# Mutating a minibinder against an Aeropyrum thioredoxin domain-containing protein

The target is a thioredoxin domain-containing protein from Aeropyrum.

Target sequence: METKVPGPGSQHGIYVYNPEDGGWRLHRVDGGALDPKELGDGVVVVYFDNALCPACRLQDRYWLEVVSKYSGDSRVKFVVVLCDWFSQNCSSKAAAESFNHYRIGASPTIAVFAVKNGEVVYKEYLEGVRPSNIIQLYIDRALKAYTS

Starting minibinder: DEEEEIEYLNEMFRKLGKFLDKEREKFKKENPGKSMEDVLLAFADKTPEQRRELLAKAGLSPEIAELFNEFIEANVEEMARRNGLRGFLRRRRR

A model of the two together, with the target as the first chain:
Amino acid sequence: METKVPGPGSQHGIYVYNPEDGGWRLHRVDGGALDPKELGDGVVVVYFDNALCPACRLQDRYWLEVVSKYSGDSRVKFVVVLCDWFSQNCSSKAAAESFNHYRIGASPTIAVFAVKNGEVVYKEYLEGVRPSNIIQLYIDRALKAYTS
Amino acid sequence: DEEEEIEYLNEMFRKLGKFLDKEREKFKKENPGKSMEDVLLAFADKTPEQRRELLAKAGLSPEIAELFNEFIEANVEEMARRNGLRGFLRRRRR
Repeated sequence: METKVPGPGSQHGIYVYNPEDGGWRLHRVDGGALDPKELGDGVVVVYFDNALCPACRLQDRYWLEVVSKYSGDSRVKFVVVLCDWFSQNCSSKAAAESFNHYRIGASPTIAVFAVKNGEVVYKEYLEGVRPSNIIQLYIDRALKAYTS
Repeated sequence: DEEEEIEYLNEMFRKLGKFLDKEREKFKKENPGKSMEDVLLAFADKTPEQRRELLAKAGLSPEIAELFNEFIEANVEEMARRNGLRGFLRRRRR
């Protein structure tokens, strides 16, 4: 069914959902912040996940529901950026730089990007725990921006 | 409705997060080089009642205290396994 969201016990880093095997693959640990464009054109949904944040453990459920709903849509890519506690407590340079670059100050935070012709054409942030229907609303808006 | 309940929980989680950040700063002052993980492990070493008392002293509601206790119980075993604290966990499980 749904695979486990990277969290407590997982290596810190940037993970990308692979719909072919239904798992989260460690994309990178080093290097600079996540660039939504590095995953190609489409909608990129980024979950800034703090392992030691109780609210993130609730967010995981809603997150997996959304990932499941869009897993068959190749235009939508799901990313988890995992640290223990923002850049303050993070063993991955890539993940820590991502928290800093996007000025993530709330936990959880989900960022929704649309990338069209190598350019970010849509960007919105959802702070705090968000139910699946709200995350979906923003994904659908990003898809509209992508296909316009 | 569910959305109102989630907004209430978000406020509670925000308060808990601020509390943990303050505890981390205090903990760092007394124990330079320690992280948020160390703070949580120190809380995990306490009983659920001890955690309730500390959170109540900080002005946090009993509901927040129970959410924190649930988080510790659900995640502490994985944290301790990673850090080799198996004996430590046995002492606190009930």

Every structure and binding outcome here is a computational prediction, not a measurement.

## Design 1: F to W at position 88

The starting minibinder is the first parent. Its F88, in helix 5, has no consistent contact with the target and becomes a larger tryptophan. In this variant, predicted binding is stronger than in the parent.

W88 makes no lasting contact either, so the interface doesn't explain the gain. This design becomes the parent.

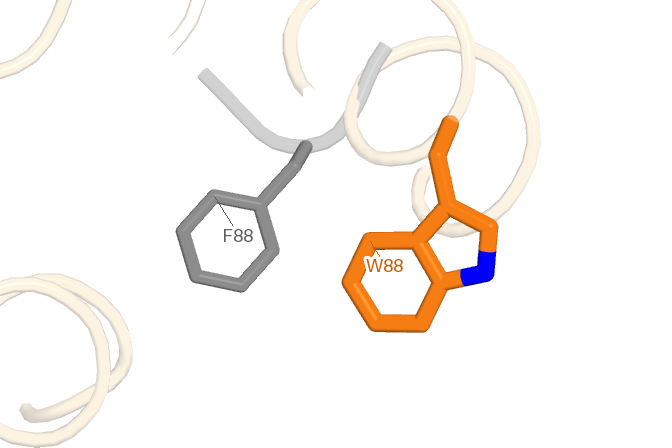
F to W at position 88, with the old side chain gray and the new one orange; target residues, blue in close-ups, are too distant to appear. Each close-up shows one of several predicted models, with close polar atoms joined by dashes; the discussion ignores those that don't recur across predictions.

## Design 2: M to P at position 36

Proline replaces M36 in binder helix 2, which rests against the target's L52 and W85. According to the model, the mutation likely diminishes binding.

P36 keeps neither contact, and the binder's R24 loses its hydrogen bond to target Q88. In this setting, proline's short ring apparently gives up methionine's reach with nothing to compensate. The parent keeps M36.

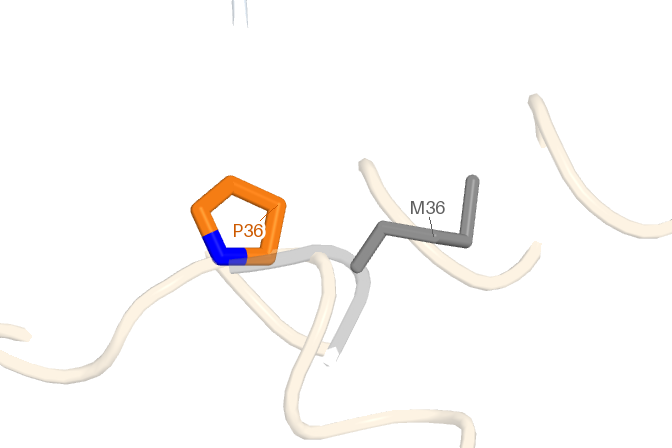
M to P at position 36, with the old binder overlaid on the new pose and no target residue near enough to draw.

## Design 3: D to F at position 21

D21 in binder helix 1, which touches and hydrogen-bonds to the target's W85, becomes phenylalanine. The predicted affinity trails that of the parent.

F21 finds no stable partner, and the bond from binder R24 to target Q88 disappears. Two aromatic rings can pair well, but phenylalanine lacks the oxygens that accept a hydrogen bond from tryptophan, which probably matters more here. D21 stays.

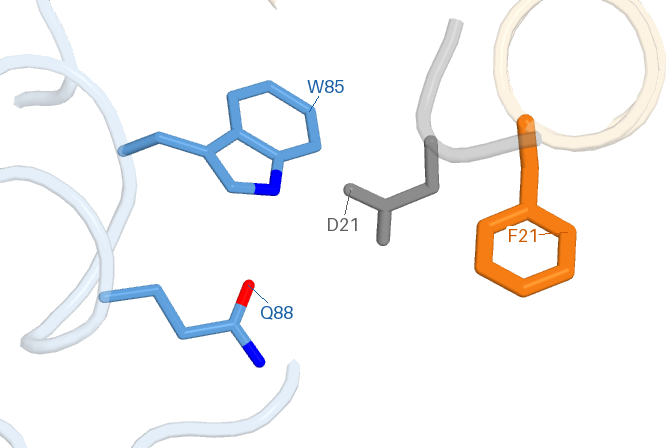
D to F at position 21, beside target W85 and Q88.

## Design 4: E to D at position 78

E78 in binder helix 4 grazes the target's P8 and G9, and aspartate offers the same charge on a shorter side chain. In this variant, modelled binding is weaker than in the parent.

D78 still skims those residues, while binder E37 gains contact with target L52. These contacts don't account for the decline. E78 stays.

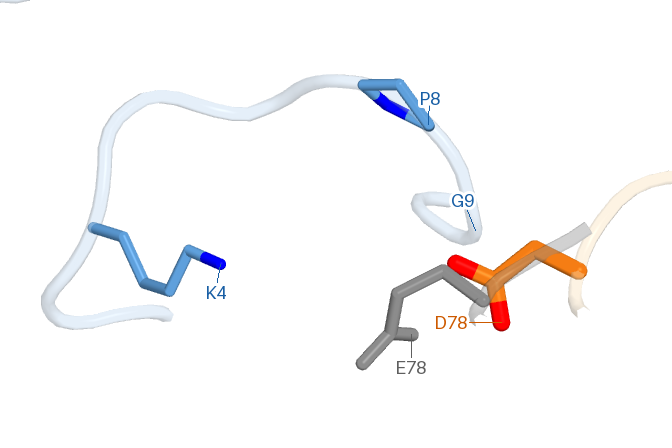
E to D at position 78, with target K4, P8 and G9.

## Design 5: F to M at position 13

Methionine replaces F13 in binder helix 1, whose ring lies against the target's P54, A55 and V129. The model suggests that this weakens binding.

M13 holds on to P54 and A55 but loses V129, although binder L9 picks up target L58. A broad, rigid ring probably spans this nonpolar patch better than a flexible chain. The mutation is dropped.

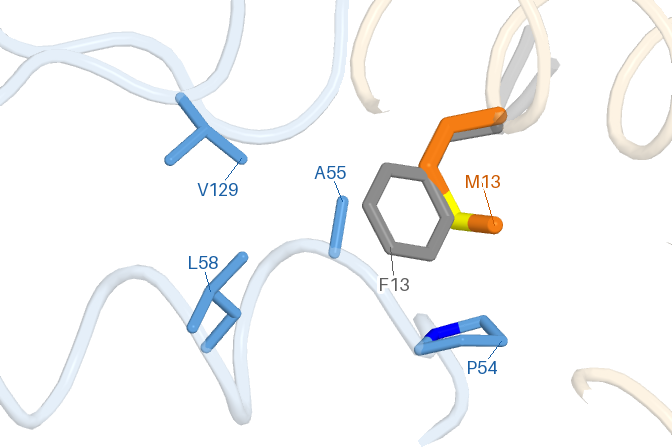
F to M at position 13, with target P54, A55, L58 and V129.

## Design 6: N to Q at position 83

N83 in binder helix 4 has no regular partner on the target. It becomes glutamine, which carries the same amide one carbon farther out. The computed affinity exceeds that of the parent.

Q83 has no persistent contact in this structure either, leaving the cause unclear. The mutation is carried forward.

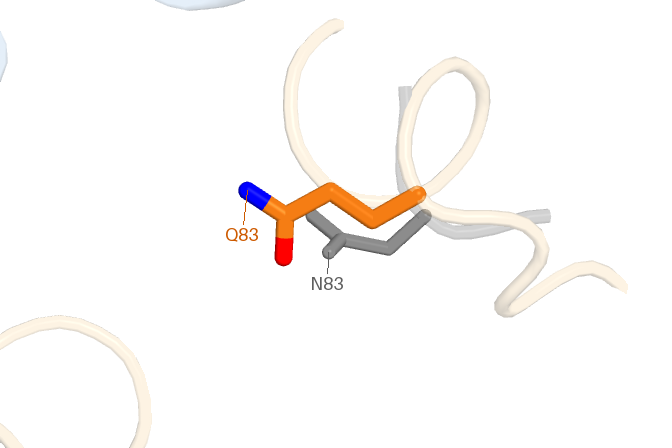
N to Q at position 83, with no target residue close enough to show.

## Design 7: R to I at position 24 and N to S at position 75

Isoleucine replaces R24 in binder helix 1, which hydrogen-bonds to target Q88. Serine replaces N75 in helix 4, which touches target P8 and R57. In the double variant, predicted binding is stronger than in the parent.

I24 trades the hydrogen bond for contact with target W85, and S75 retains only P8. Binder L20 now meets target P54 and W85. Binder M36 gains target D84 but loses a backbone hydrogen bond to N89, and binder M79 leaves target L52.

A more hydrophobic surface around W85 plausibly helps, though the credit can't be divided between the mutations. Both enter the parent.

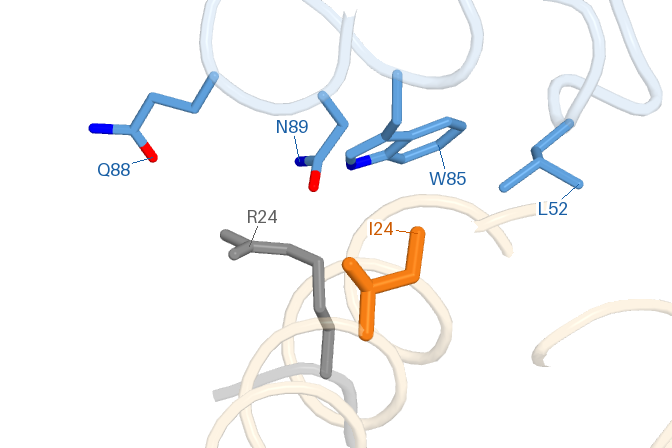
R to I at position 24, with target L52, W85, Q88 and N89.

## Design 8: I to V at position 24

The binder's I24, nestled against target W85, becomes valine, one carbon smaller. According to the model, this likely diminishes binding sharply.

V24 loses W85 and only brushes target N89. Being hydrophobic seems insufficient here: the side chain must also reach the tryptophan. I24 stays.

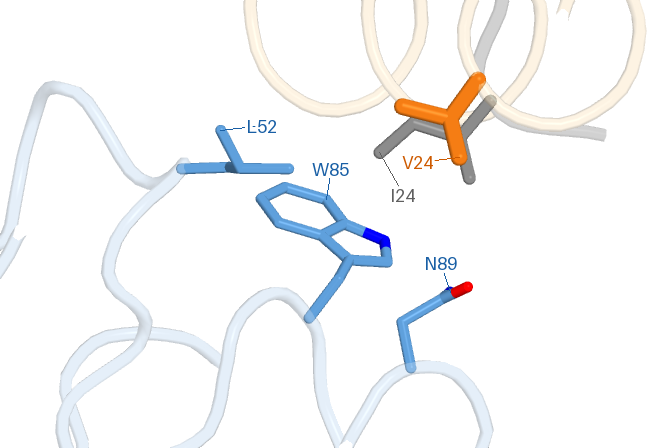
I to V at position 24, with target L52, W85 and N89.

## Design 9: Y to R at position 8

Y8 in binder helix 1, which makes no sustained target contact, becomes arginine. The predicted affinity roughly equals that of the parent.

R8 doesn't engage the target either, which probably explains why swapping an aromatic ring for a positive charge matters so little. The parent keeps Y8.

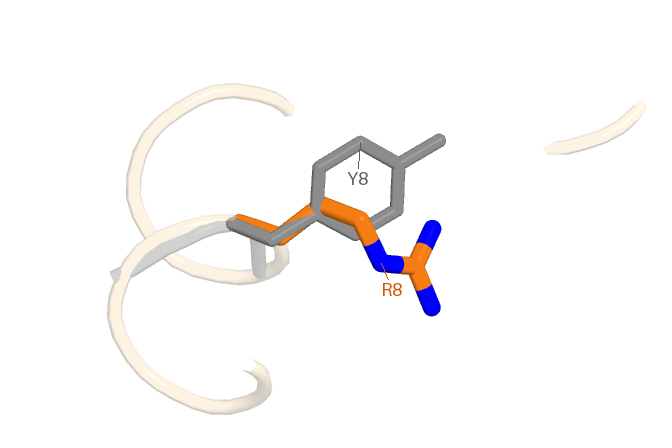
Y to R at position 8, with no target residue within drawing range.

## Design 10: F to Y at position 71 and M to F at position 79

Both mutations fall in binder helix 4. F71 sits against the target's L52, C53, P54 and R57, while M79 touches its P8. In this variant, modelled binding is far weaker than in the parent.

Y71 keeps those neighbours and adds a hydrogen bond to the backbone of L52. F79 touches target P8 and G9, and binder K28 gains a hydrogen bond to the backbone of target Q88.

The added contacts don't explain the loss. Burying a hydroxyl may be costly, or the new ring may crowd the target's loop, but neither mutation is tested alone. Both are dropped.

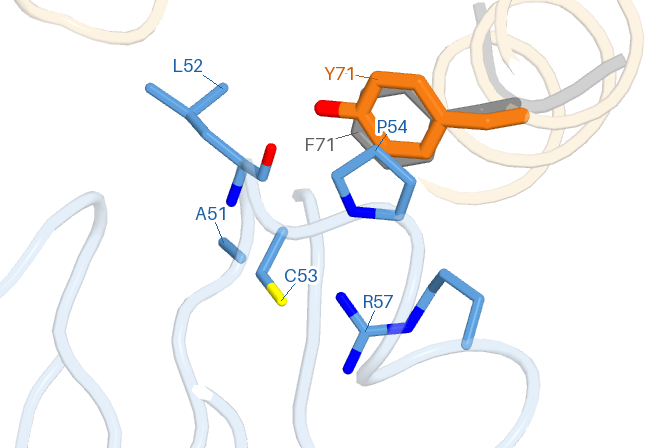
F to Y at position 71, with target A51, L52, C53, P54 and R57.

## Design 11: I to R at position 24 and Q to N at position 83

Two binder positions return to their starting residues. In the parent, I24 contacts target W85, and Q83 by now lies against target G9. The model suggests that the pair greatly weakens binding.

R24 still touches W85 and hydrogen-bonds to the backbone of target L52, while N83 only grazes G9. W85 also loses its contact with binder L20 and its hydrogen bond with binder D21. The long, charged arginine may unsettle this cluster, though the shorter residue at 83 could contribute. The parent is unchanged.

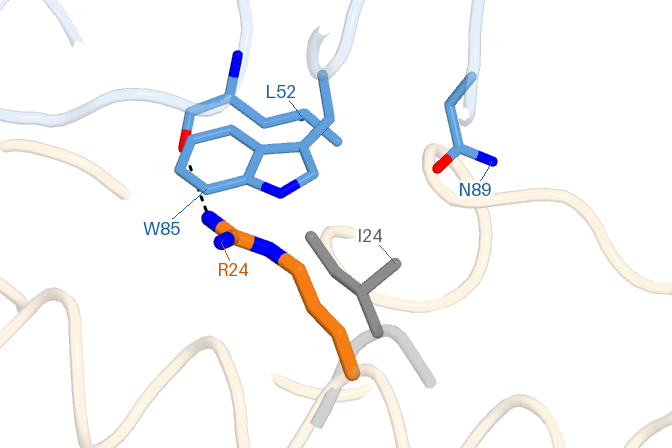
I to R at position 24, with target L52, W85 and N89.

## Design 12: L to I at position 40

L40 in binder helix 2, which leans on target L52, becomes isoleucine. The computed affinity about matches that of the parent.

I40 keeps the same contact, suggesting that either branching pattern suits an aliphatic side chain of this size. L40 stays.

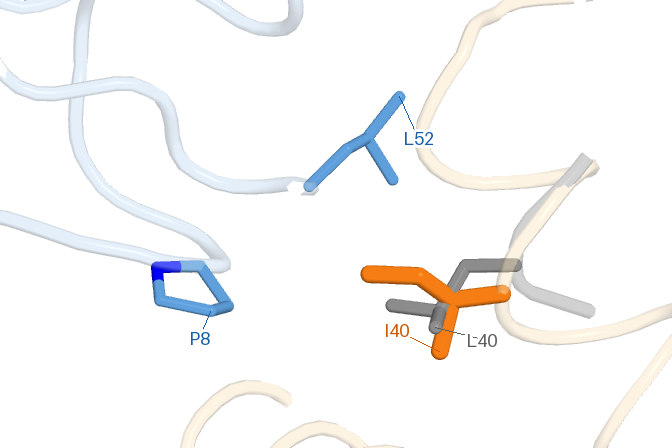
L to I at position 40, with target P8 and L52.

## Design 13: R to H at position 82

Histidine replaces R82 in binder helix 4. The arginine forms a salt bridge with target E2 and hydrogen-bonds to the target's S10 and its backbone at V5, G7 and P8. It also lies along G7, G9 and S10. In the histidine variant, predicted binding is weaker than in the parent.

H82 hydrogen-bonds to E2 and S10 and touches G9, but the salt bridge and backbone bonds are gone. Shorter and mostly neutral, histidine probably can't gather this loop as arginine does, even with binder E78 now against target P8. R82 stays.

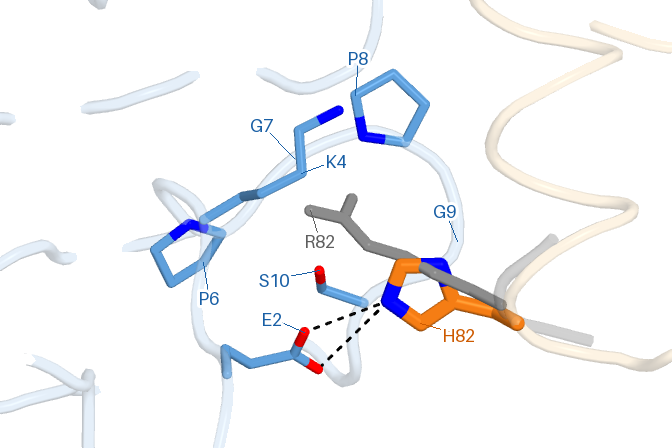
R to H at position 82, with target E2, K4 and P6 through S10.

## Design 14: M to P at position 36

Proline again replaces the binder's M36, which in the current parent touches target L52, D84 and N89. According to the model, the mutation likely enhances binding.

P36 retains only N89, and binder R82 no longer rests against target S10. However, the binder's K28, E37 and V39 gain contacts with the target's N89, P8 and L52, respectively.

The same mutation lowers predicted binding in design 2, where M36 helps cover target W85. With binder L20 and I24 now doing that job, methionine may be dispensable, and a compact proline may let its neighbours settle closer. This design becomes the parent.

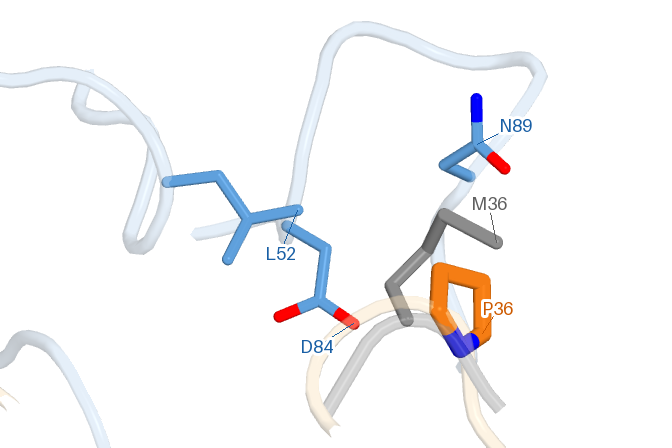
M to P at position 36, with target L52, D84 and N89.

## Design 15: E to D at position 2 and L to F at position 40

The binder's E2, in helix 1, lightly brushes target Y62 and becomes aspartate. Its L40, against target L52, becomes phenylalanine. The predicted affinity trails that of the parent.

D2 has no lasting contact, while F40 reaches both L52 and P8 on the target. Binder P36 gains target D84, binder Q83 hydrogen-bonds to the backbone of target G9, and binder K28 switches its hydrogen bond from target N89 to the Q88 backbone. Binder E37 loses both its contact with P8 and its bond to the G9 backbone.

The bulky ring may displace E37, but its effect can't be separated from that of D2. Neither mutation is kept.

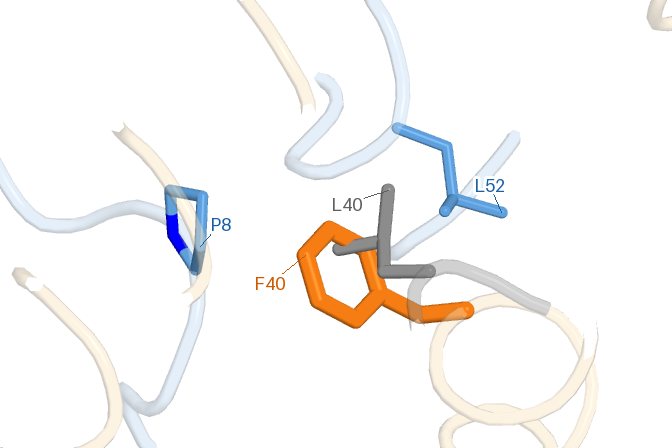
L to F at position 40, with target P8 and L52.

## The resulting minibinder

Design 14 is the best overall, with far better predicted binding than the start and a confidently modelled interface. It carries R to I at position 24, M to P at position 36, N to S at position 75, N to Q at position 83 and F to W at position 88.

Final sequence: DEEEEIEYLNEMFRKLGKFLDKEIEKFKKENPGKSPEDVLLAFADKTPEQRRELLAKAGLSPEIAELFNEFIEASVEEMARRQGLRGWLRRRRR

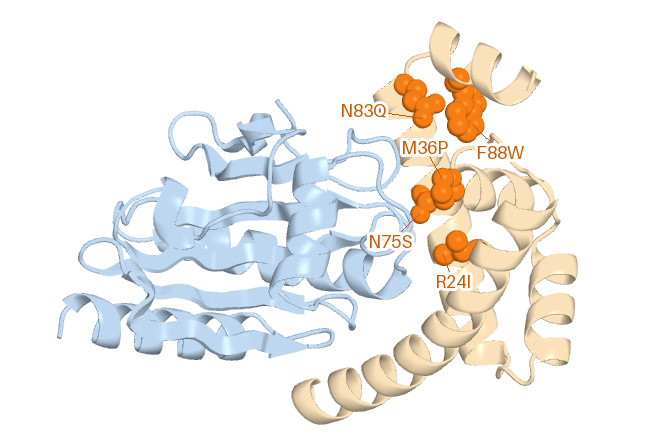
The final complex, with the target pale blue, the binder pale orange and side chains that differ from the start as orange spheres.

## What this target wants from a binder

The predictions favor hydrophobic coverage of the target's L52, P54 and W85. Binder L20, I24, V39, L40 and F71 supply it, while F13 extends it toward target V129, where binder I6 and N10 also sit. Shape appears to matter: position 13 prefers phenylalanine to methionine, 24 needs isoleucine's reach, and 40 accepts leucine or isoleucine.

Around this core, the models favor specific polar partners: aspartate at binder position 21 to hydrogen-bond with target W85, and arginine at 82 to hold target E2 and the loop backbone beyond it. Glutamate is preferred at 78, where it forms a salt bridge with target K4 in the final model. Proline at 36 helps only in the later background, where other residues cover W85.

The predictions argue against shortening binder positions 24, 78 or 82, or replacing the hydrogen bond at 21 with a nonpolar ring. Extra bulk at 40, 71 or 79 is also suspect, though that evidence comes only from paired mutations.